The target is a putative transcriptional regulator from Thermoanaerobacteraceae, possibly a single domain of it.

Target sequence: MKNTKRINLIRIRKNNGLKVKDIANLLGISMSHYYKIEEGIRNPNLETSIKLSKILGSTIEELFSIDKLDDSSQKAV

Starting nanobody, numbered sequentially along the chain: QVQLQESGGGLVQAGGSLRLSCAASGSTSNINLMGWYRQAPGKQRELVAHSNREGDKFYADSVKGRFTISRDNAKNTVYLQMNSLKPEDTAVYYCNAVEKLGRYDRKAYWGQGTQVTVSS

The two are predicted to dock like this:
């Protein structure tokens, strides 16, 4: 099994002062589901990625620049 | 750098309404996120509502449909309209603002809190 921990996402969340409980609540998903996203076990869909961008005040590229989304056609700078 | 001043707390009967305000002053140009947390005695602080500069709004499930966050970017002020208040909403409410310092770096600012007490 291959897991790529999303260090940028975790770092940005912590620096915003948000607990996993808080961000999962805002997203409307379980803490377990959100934790799997941070640990790279589960990929967020486009809707969740957009919500995370807005909740965290970060671009999708800033959150996921090393990781690919389910649709990875985005251009890197 | 950034100071937060809350107002609008108080005592209200169940079913009533309150409006909280929080004004940010100082070096506010990079504040993107503003919102409200609350902490009841013996409980962990919890996020209530959150708004970004673009006007996107996010709510905890426990307050959806009853609370409304709004933001005046020109005044760097965030509001929380609390309707249909319940005794379970009793808490100290804290204003929060988050400054974006870079790609990964953030700085959070907190108010001193305002007491909201909902009697049955």
């Amino acid at each position: 099994m291959k897991n790529t921990k999303r260090i940028n996402l975790i770092r940005i969340r912590k620096n915003n002062g948000l607990k996993v409980k808080d961000i999962a609540n805002l997203l409307g998903i379980s803490m377990s589901h959100y934790y799997k996203i941070e640990e790279g076990i589960r990929n967020p869909n486009l809707e969740t990625s957009i919500k995370l961008s807005k909740i965290l005040g970060s671009t999708i590229e800033e959150l996921f620049s090393i990781d690919k989304l389910d649709d990875s056609s985005q251009k890197a700078v | 750098q950034v100071q937060l001043q809350e107002s609008g707390g108080g005592l209200v009967q169940a079913g009533g309404s309150l409006r909280l305000s929080c004004a940010a002053s100082g070096s506010t140009s990079n504040i993107n996120l503003m919102g409200w947390y609350r902490q009841a005695p013996g409980k962990q602080r919890e996020l209530v509502a959150h708004s970004n500069r673009e006007g996107d709004k996010f709510y905890a499930d426990s307050v959806k449909g009853r609370f409304t966050i709004s933001r005046d970017n020109a005044k760097n002020t965030v509001y929380l309209q609390m309707n249909s208040l319940k005794p379970e909403d009793t808490a100290v409410y804290y204003c929060n603002a988050v400054e974006k310092l870079g790609r990964y770096d953030r700085k959070a600012y907190w108010g001193q809190g305002t007491q909201v007490t909902v009697s049955s």

All structures and binding effects here are computed predictions, not measurements.

## Trial 1: Positions 56 and 103

Phenylalanine in place of the nanobody's Asp56 (CDR2), with serine in place of Arg103 (CDR3), is predicted to diminish binding. Phe56 still rests against the target's Lys54 but cannot form aspartate's salt bridge, while Ser103 adds a hydrogen bond to target Glu62. The lost charge pair is a plausible cause, though the mutations are not separated. The starting sequence remains the working design.

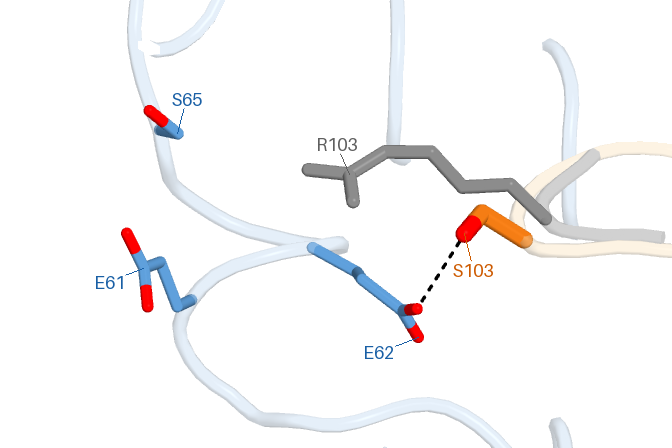
Serine in place of Arg103 near target Glu61 and Glu62, with the old side chain gray, the new one orange and target residues blue. In every panel, a dashed line is a polar contact in that particular model; only those that persist from model to model count as bonds in the text.

## Trial 2: Positions 99 and 108

With serine in place of Glu99 and arginine in place of Ala108, both in CDR3, the design ranks higher. Position 99 has no steady target contact either way, whereas Arg108 reaches the target's Asn16 and Gly17, which alanine does not. That added contact may help, but removing glutamate's charge could also contribute. Both mutations enter the working design.

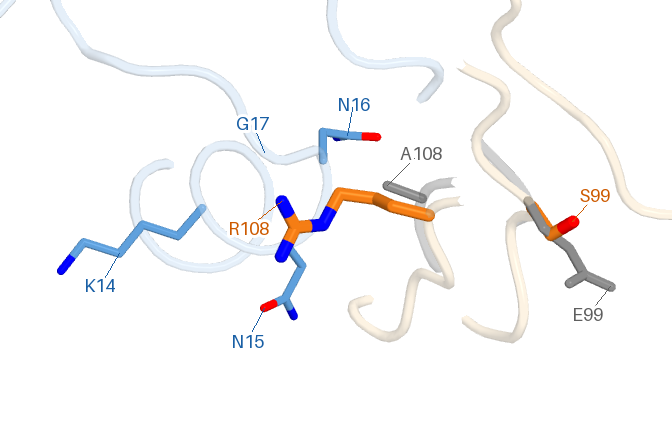
Arginine in place of Ala108 and serine in place of Glu99, with target Asn15, Asn16 and Gly17.

## Trial 3: Position 98

Serine in place of Val98 in CDR3 is predicted to boost binding. Valine merely lies against the target's Asn16, while serine hydrogen-bonds to it. A hydroxyl seems to suit this polar neighbor, at least in the current background, and Ser98 is carried forward.

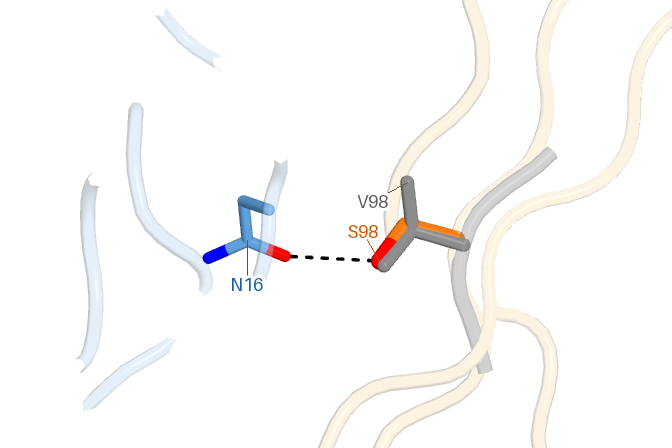
Serine in place of Val98, beside target Asn16.

## Trial 4: Position 57

Threonine in place of Lys57 in CDR2 is predicted to be tolerated, with little change in rank. Neither side chain makes steady contact with the target, which probably explains the indifference. The working design keeps lysine.

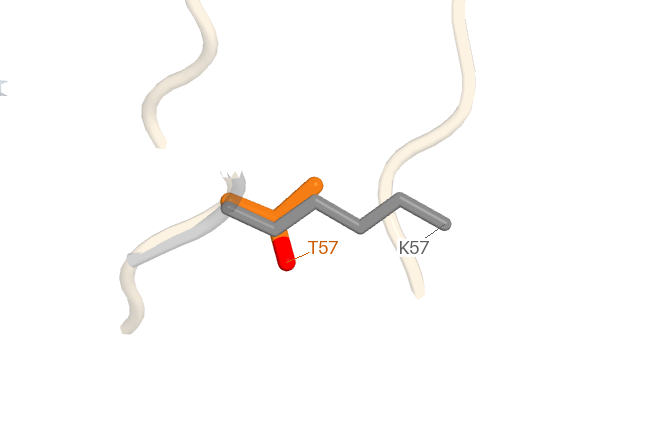
Threonine in place of Lys57, with no target residue near enough to show.

## Trial 5: Positions 56 and 106

Glutamate in place of Asp56, together with tyrosine in place of Arg106 in CDR3, ranks much lower. Glu56 preserves the salt bridge to target Lys54. Tyr106 retains arginine's contacts with target Asn15, Asn16 and Ser58 and adds Ile12, while the nanobody's His50 shifts from target Leu26 to Leu18. With so much preserved, the contacts do not explain the drop. Neither mutation is kept.

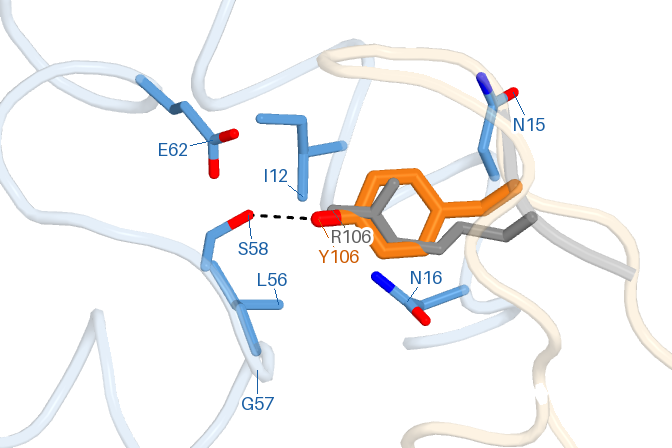
Tyrosine in place of Arg106, among target Ile12, Asn15, Asn16 and Ser58.

## Trial 6: Positions 98 and 108

Asparagine in place of Ser98 and leucine in place of Arg108 are together predicted to be damaging. Asn98 still hydrogen-bonds to target Asn16, and Leu108 touches that residue but not Gly17. Elsewhere, several hydrogen bonds appear, while the nanobody's Asn32 loses its bond to the backbone of target Gly57. The cost cannot be assigned to either mutation, and both are dropped.

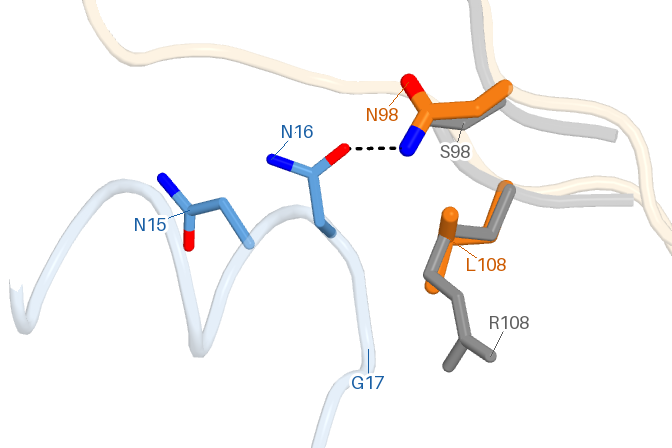
Leucine in place of Arg108 and asparagine in place of Ser98, with target Asn15, Asn16 and Gly17.

## Trial 7: Positions 33 and 58

Tyrosine in place of Leu33 (CDR1), with glycine in place of Phe58 (CDR2), is predicted to diminish binding sharply. Beforehand, Leu33 touches target Asn16 and Leu56, and Phe58 covers target Leu26, Lys51, Lys54 and Ile55. The variant cannot be placed reliably on the target. Removing a broad hydrophobic contact, crowding position 33, or both could be responsible. The working design stands.

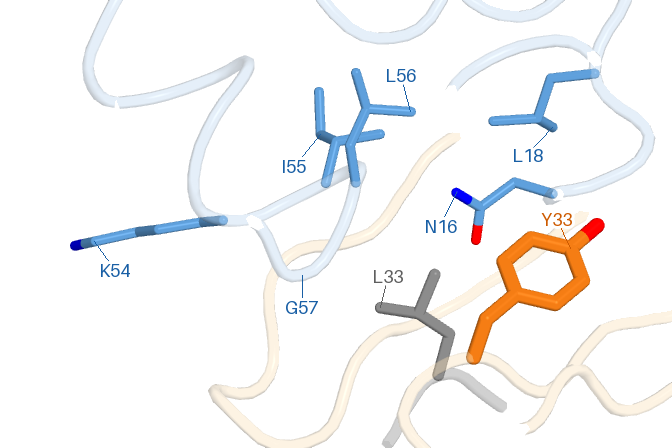
Tyrosine in place of Leu33, near target Asn16, Ile55 and Leu56.

## Trial 8: Position 56

On its own, tyrosine in place of Asp56 ranks far lower. The ring touches target Lys54 without pairing with its charge, and although the nanobody's Glu54 takes over the salt bridge, its Asp61 and Arg103 lose polar contacts with the target. This suggests that a short acid at 56 helps seat the wider interface. Asp56 stays.

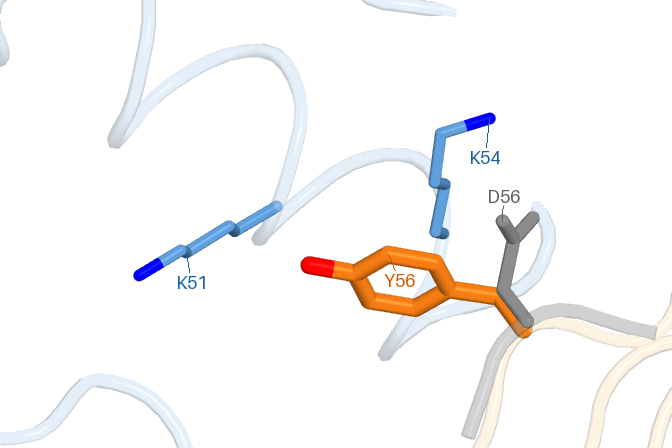
Tyrosine in place of Asp56, beside target Lys51 and Lys54.

## Trial 9: Position 33

Phenylalanine in place of Leu33 is predicted to be damaging. It keeps leucine's contact with target Asn16 but loses the one with Leu56, and new hydrogen bonds from CDR3 do not compensate. A rigid ring may fit this spot poorly, so the working design retains leucine.

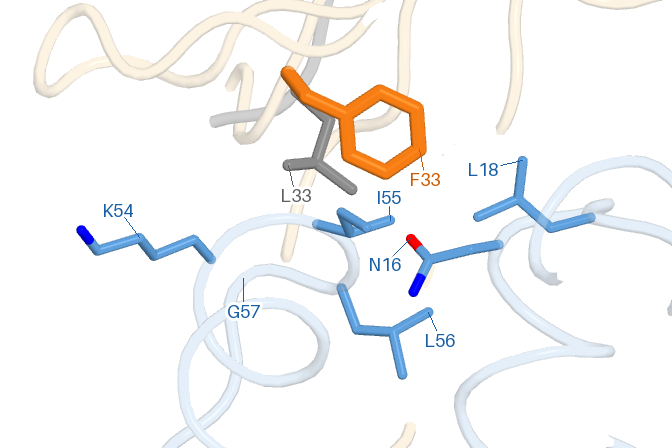
Phenylalanine in place of Leu33, near target Asn16 and Leu56.

## Trial 10: Positions 56 and 104

Combining proline in place of Asp56 with valine in place of Tyr104 in CDR3 is predicted to be severely damaging. No dependable binding arrangement emerges. In the working design, Tyr104 lies across target Asn8, Arg11 and Ile12 and hydrogen-bonds to Asn8, a span valine is probably too short to match. Proline also removes the acid facing target Lys54, so either mutation could be responsible. Both are discarded.

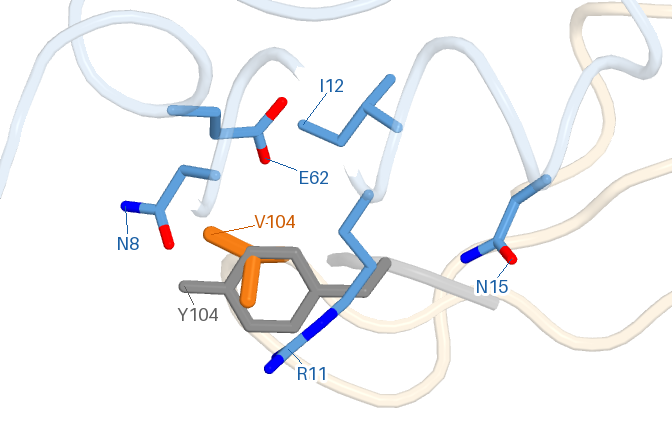
Valine in place of Tyr104, with target Asn8, Arg11, Ile12 and Asn15.

## Trial 11: Position 100

The design ranks much lower with serine in place of Lys100 in CDR3. Lysine forms a salt bridge with target Glu62, and without it the modelled complex becomes uncertain. Serine has neither the reach nor the charge to substitute, suggesting that this pair anchors the loop. Lys100 is retained.

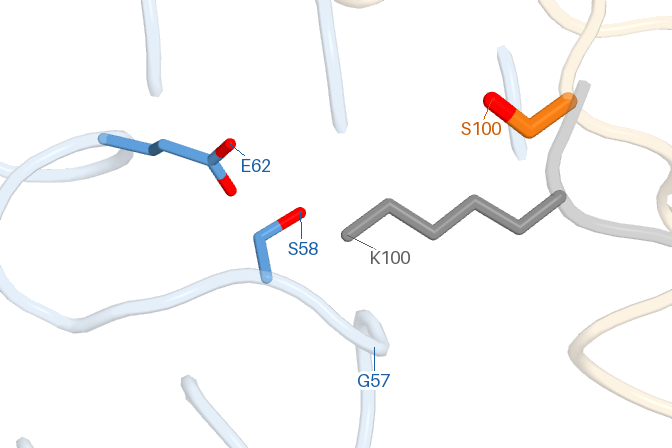
Serine in place of Lys100, near target Gly57, Ser58 and Glu62.

## Trial 12: Position 108

Glycine in place of Arg108 is predicted to diminish binding greatly. Contact with target Asn16 and Gly17 gives way to a faint brush with Asn15, and a new salt bridge between the nanobody's Asp105 and target Arg11 does not make up for it. Glycine may also loosen CDR3. Arginine stays.

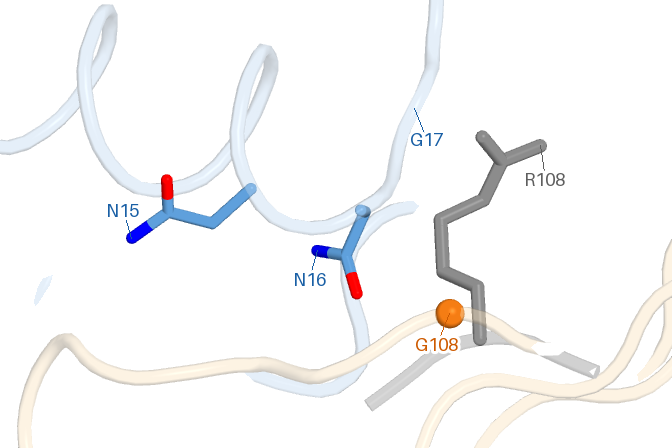
Glycine in place of Arg108, beside target Asn15, Asn16 and Gly17.

## Trial 13: Positions 32 and 56

Glutamine in place of Asn32 (CDR1), paired with valine in place of Asp56, ranks far lower. The longer amide only grazes target Gly57, losing asparagine's hydrogen bond to its backbone, and valine touches target Lys54 without a salt bridge. Either polar loss could matter, and the working design is unchanged.

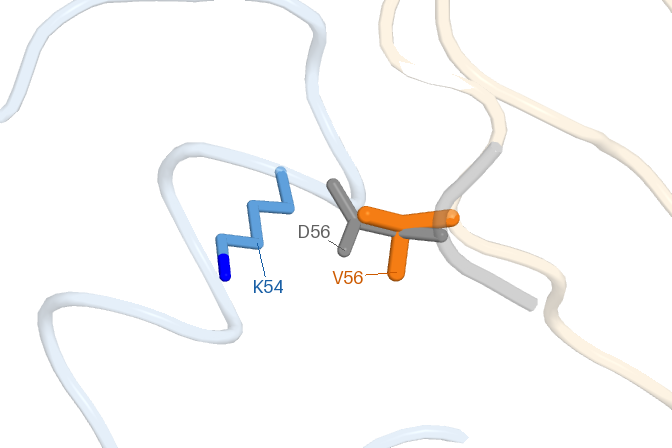
Valine in place of Asp56, beside target Lys54.

## Trial 14: Position 108

Serine in place of Arg108 is predicted to be tolerated, ranking about level with the working design. It gives up target Gly17 but still touches Asn16, and its backbone hydrogen-bonds to that of target Asn15. A long, charged side chain thus appears dispensable here, although glycine fares poorly. With no clear gain, Arg108 remains.

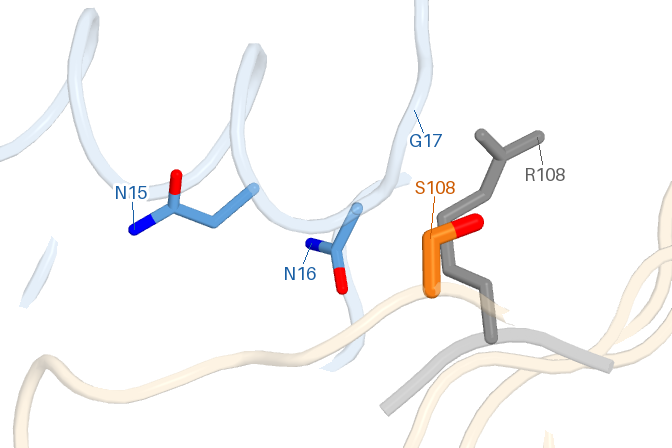
Serine in place of Arg108, beside target Asn15, Asn16 and Gly17.

## Trial 15: Position 33

Isoleucine in place of Leu33 ranks lower. It holds on to target Leu56 but not Asn16, and the nanobody's Asn32 and Asn52 lose hydrogen bonds to the target backbone, though others form elsewhere. Reshaping a side chain of this size may unsettle its neighbors. The mutation is not adopted.

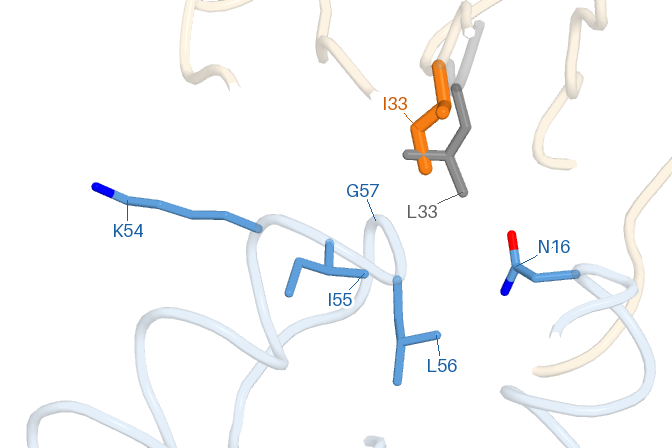
Isoleucine in place of Leu33, near target Asn16 and Leu56.

## Trial 16: Positions 33 and 57

Threonine in place of both Leu33 and Lys57 is predicted to be advantageous. Thr33 only lightly touches target Asn16, Ile55, Leu56 and Gly57, while the neighboring Asn32 now also nestles against target Gly57. Thr57 makes no steady contact and had little effect alone in trial 4, so Thr33 is the likelier source of the gain. Being smaller and more polar than leucine, isoleucine or phenylalanine, it may let CDR1 settle more comfortably. Both mutations join the working design.

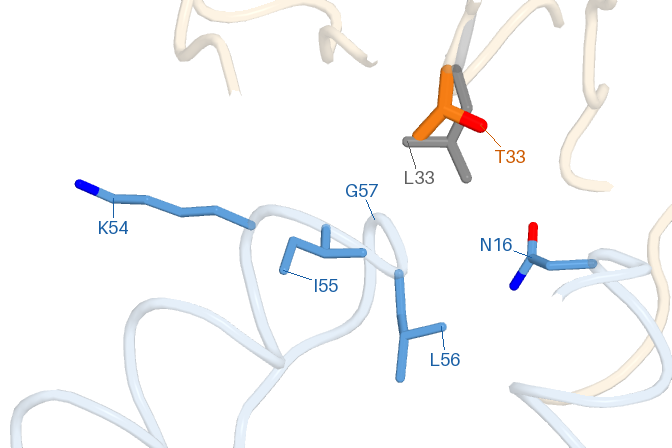
Threonine in place of Leu33, near target Asn16, Ile55, Leu56 and Gly57.

## Trial 17: Position 98

Valine in place of Ser98 is predicted to leave binding essentially unchanged. The hydrogen bond to target Asn16 reverts to simple packing. Since serine ranked higher in trial 3, its benefit seems to depend on context, perhaps on position 33, which also borders that asparagine. Ser98 is kept.

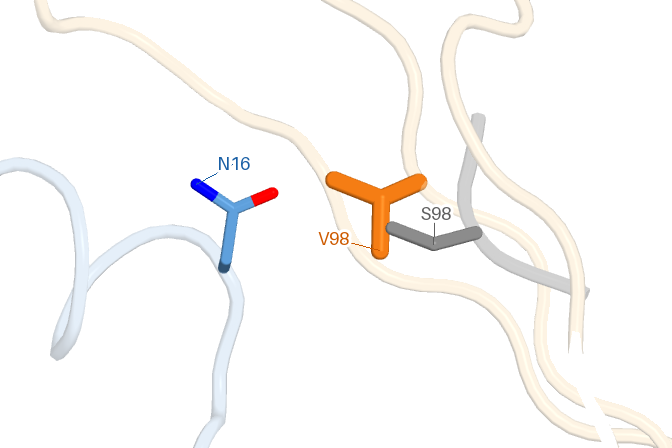
Valine in place of Ser98, beside target Asn16.

## What the predictions favor

The best design is the one from trial 16, carrying Thr33, Thr57, Ser98, Ser99 and Arg108. It ranks far higher than the starting nanobody, and its interface is modelled with confidence.

Final sequence: QVQLQESGGGLVQAGGSLRLSCAASGSTSNINTMGWYRQAPGKQRELVAHSNREGDTFYADSVKGRFTISRDNAKNTVYLQMNSLKPEDTAVYYCNASSKLGRYDRKRYWGQGTQVTVSS

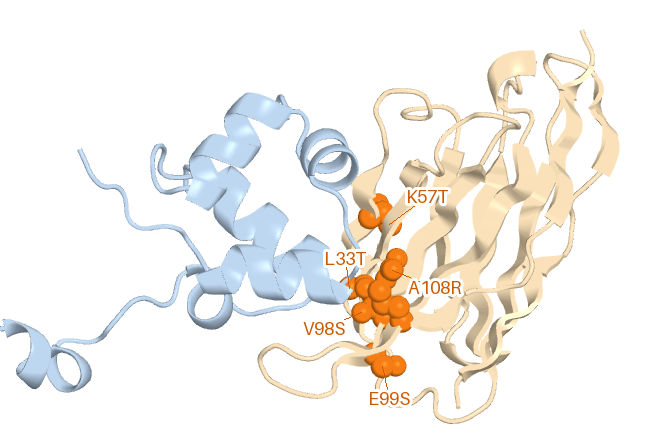
The final complex, with the target pale blue, the nanobody pale orange and side chains that differ from the start as orange spheres.

The predictions most clearly favor two charge pairs: a lysine at nanobody position 100 facing target Glu62, and an aspartate at 56 facing target Lys54. Every variant lacking Asp56 ranks lower, although only tyrosine is tried there alone.

Aromatic side chains supply the broad contacts. The nanobody's Phe58, alongside Leu47 and His50, covers the patch around target Leu26 and Ile55, while its Tyr104 lies along the helix bearing target Asn8, Arg11 and Ile12. Polar support comes from the nanobody's Asn32 and Asn52, which bond to the target backbone, and its Arg103 and Arg106, which engage target Glu61 and Ser58, respectively. None of these positions is tested in isolation, so their individual importance is less certain.

Around target Asn16, the predictions favor a small, polar threonine at nanobody position 33, serine or valine at 98, and arginine or serine at 108. They argue against larger hydrophobic side chains at 33, glycine at 108, and giving up either charge pair.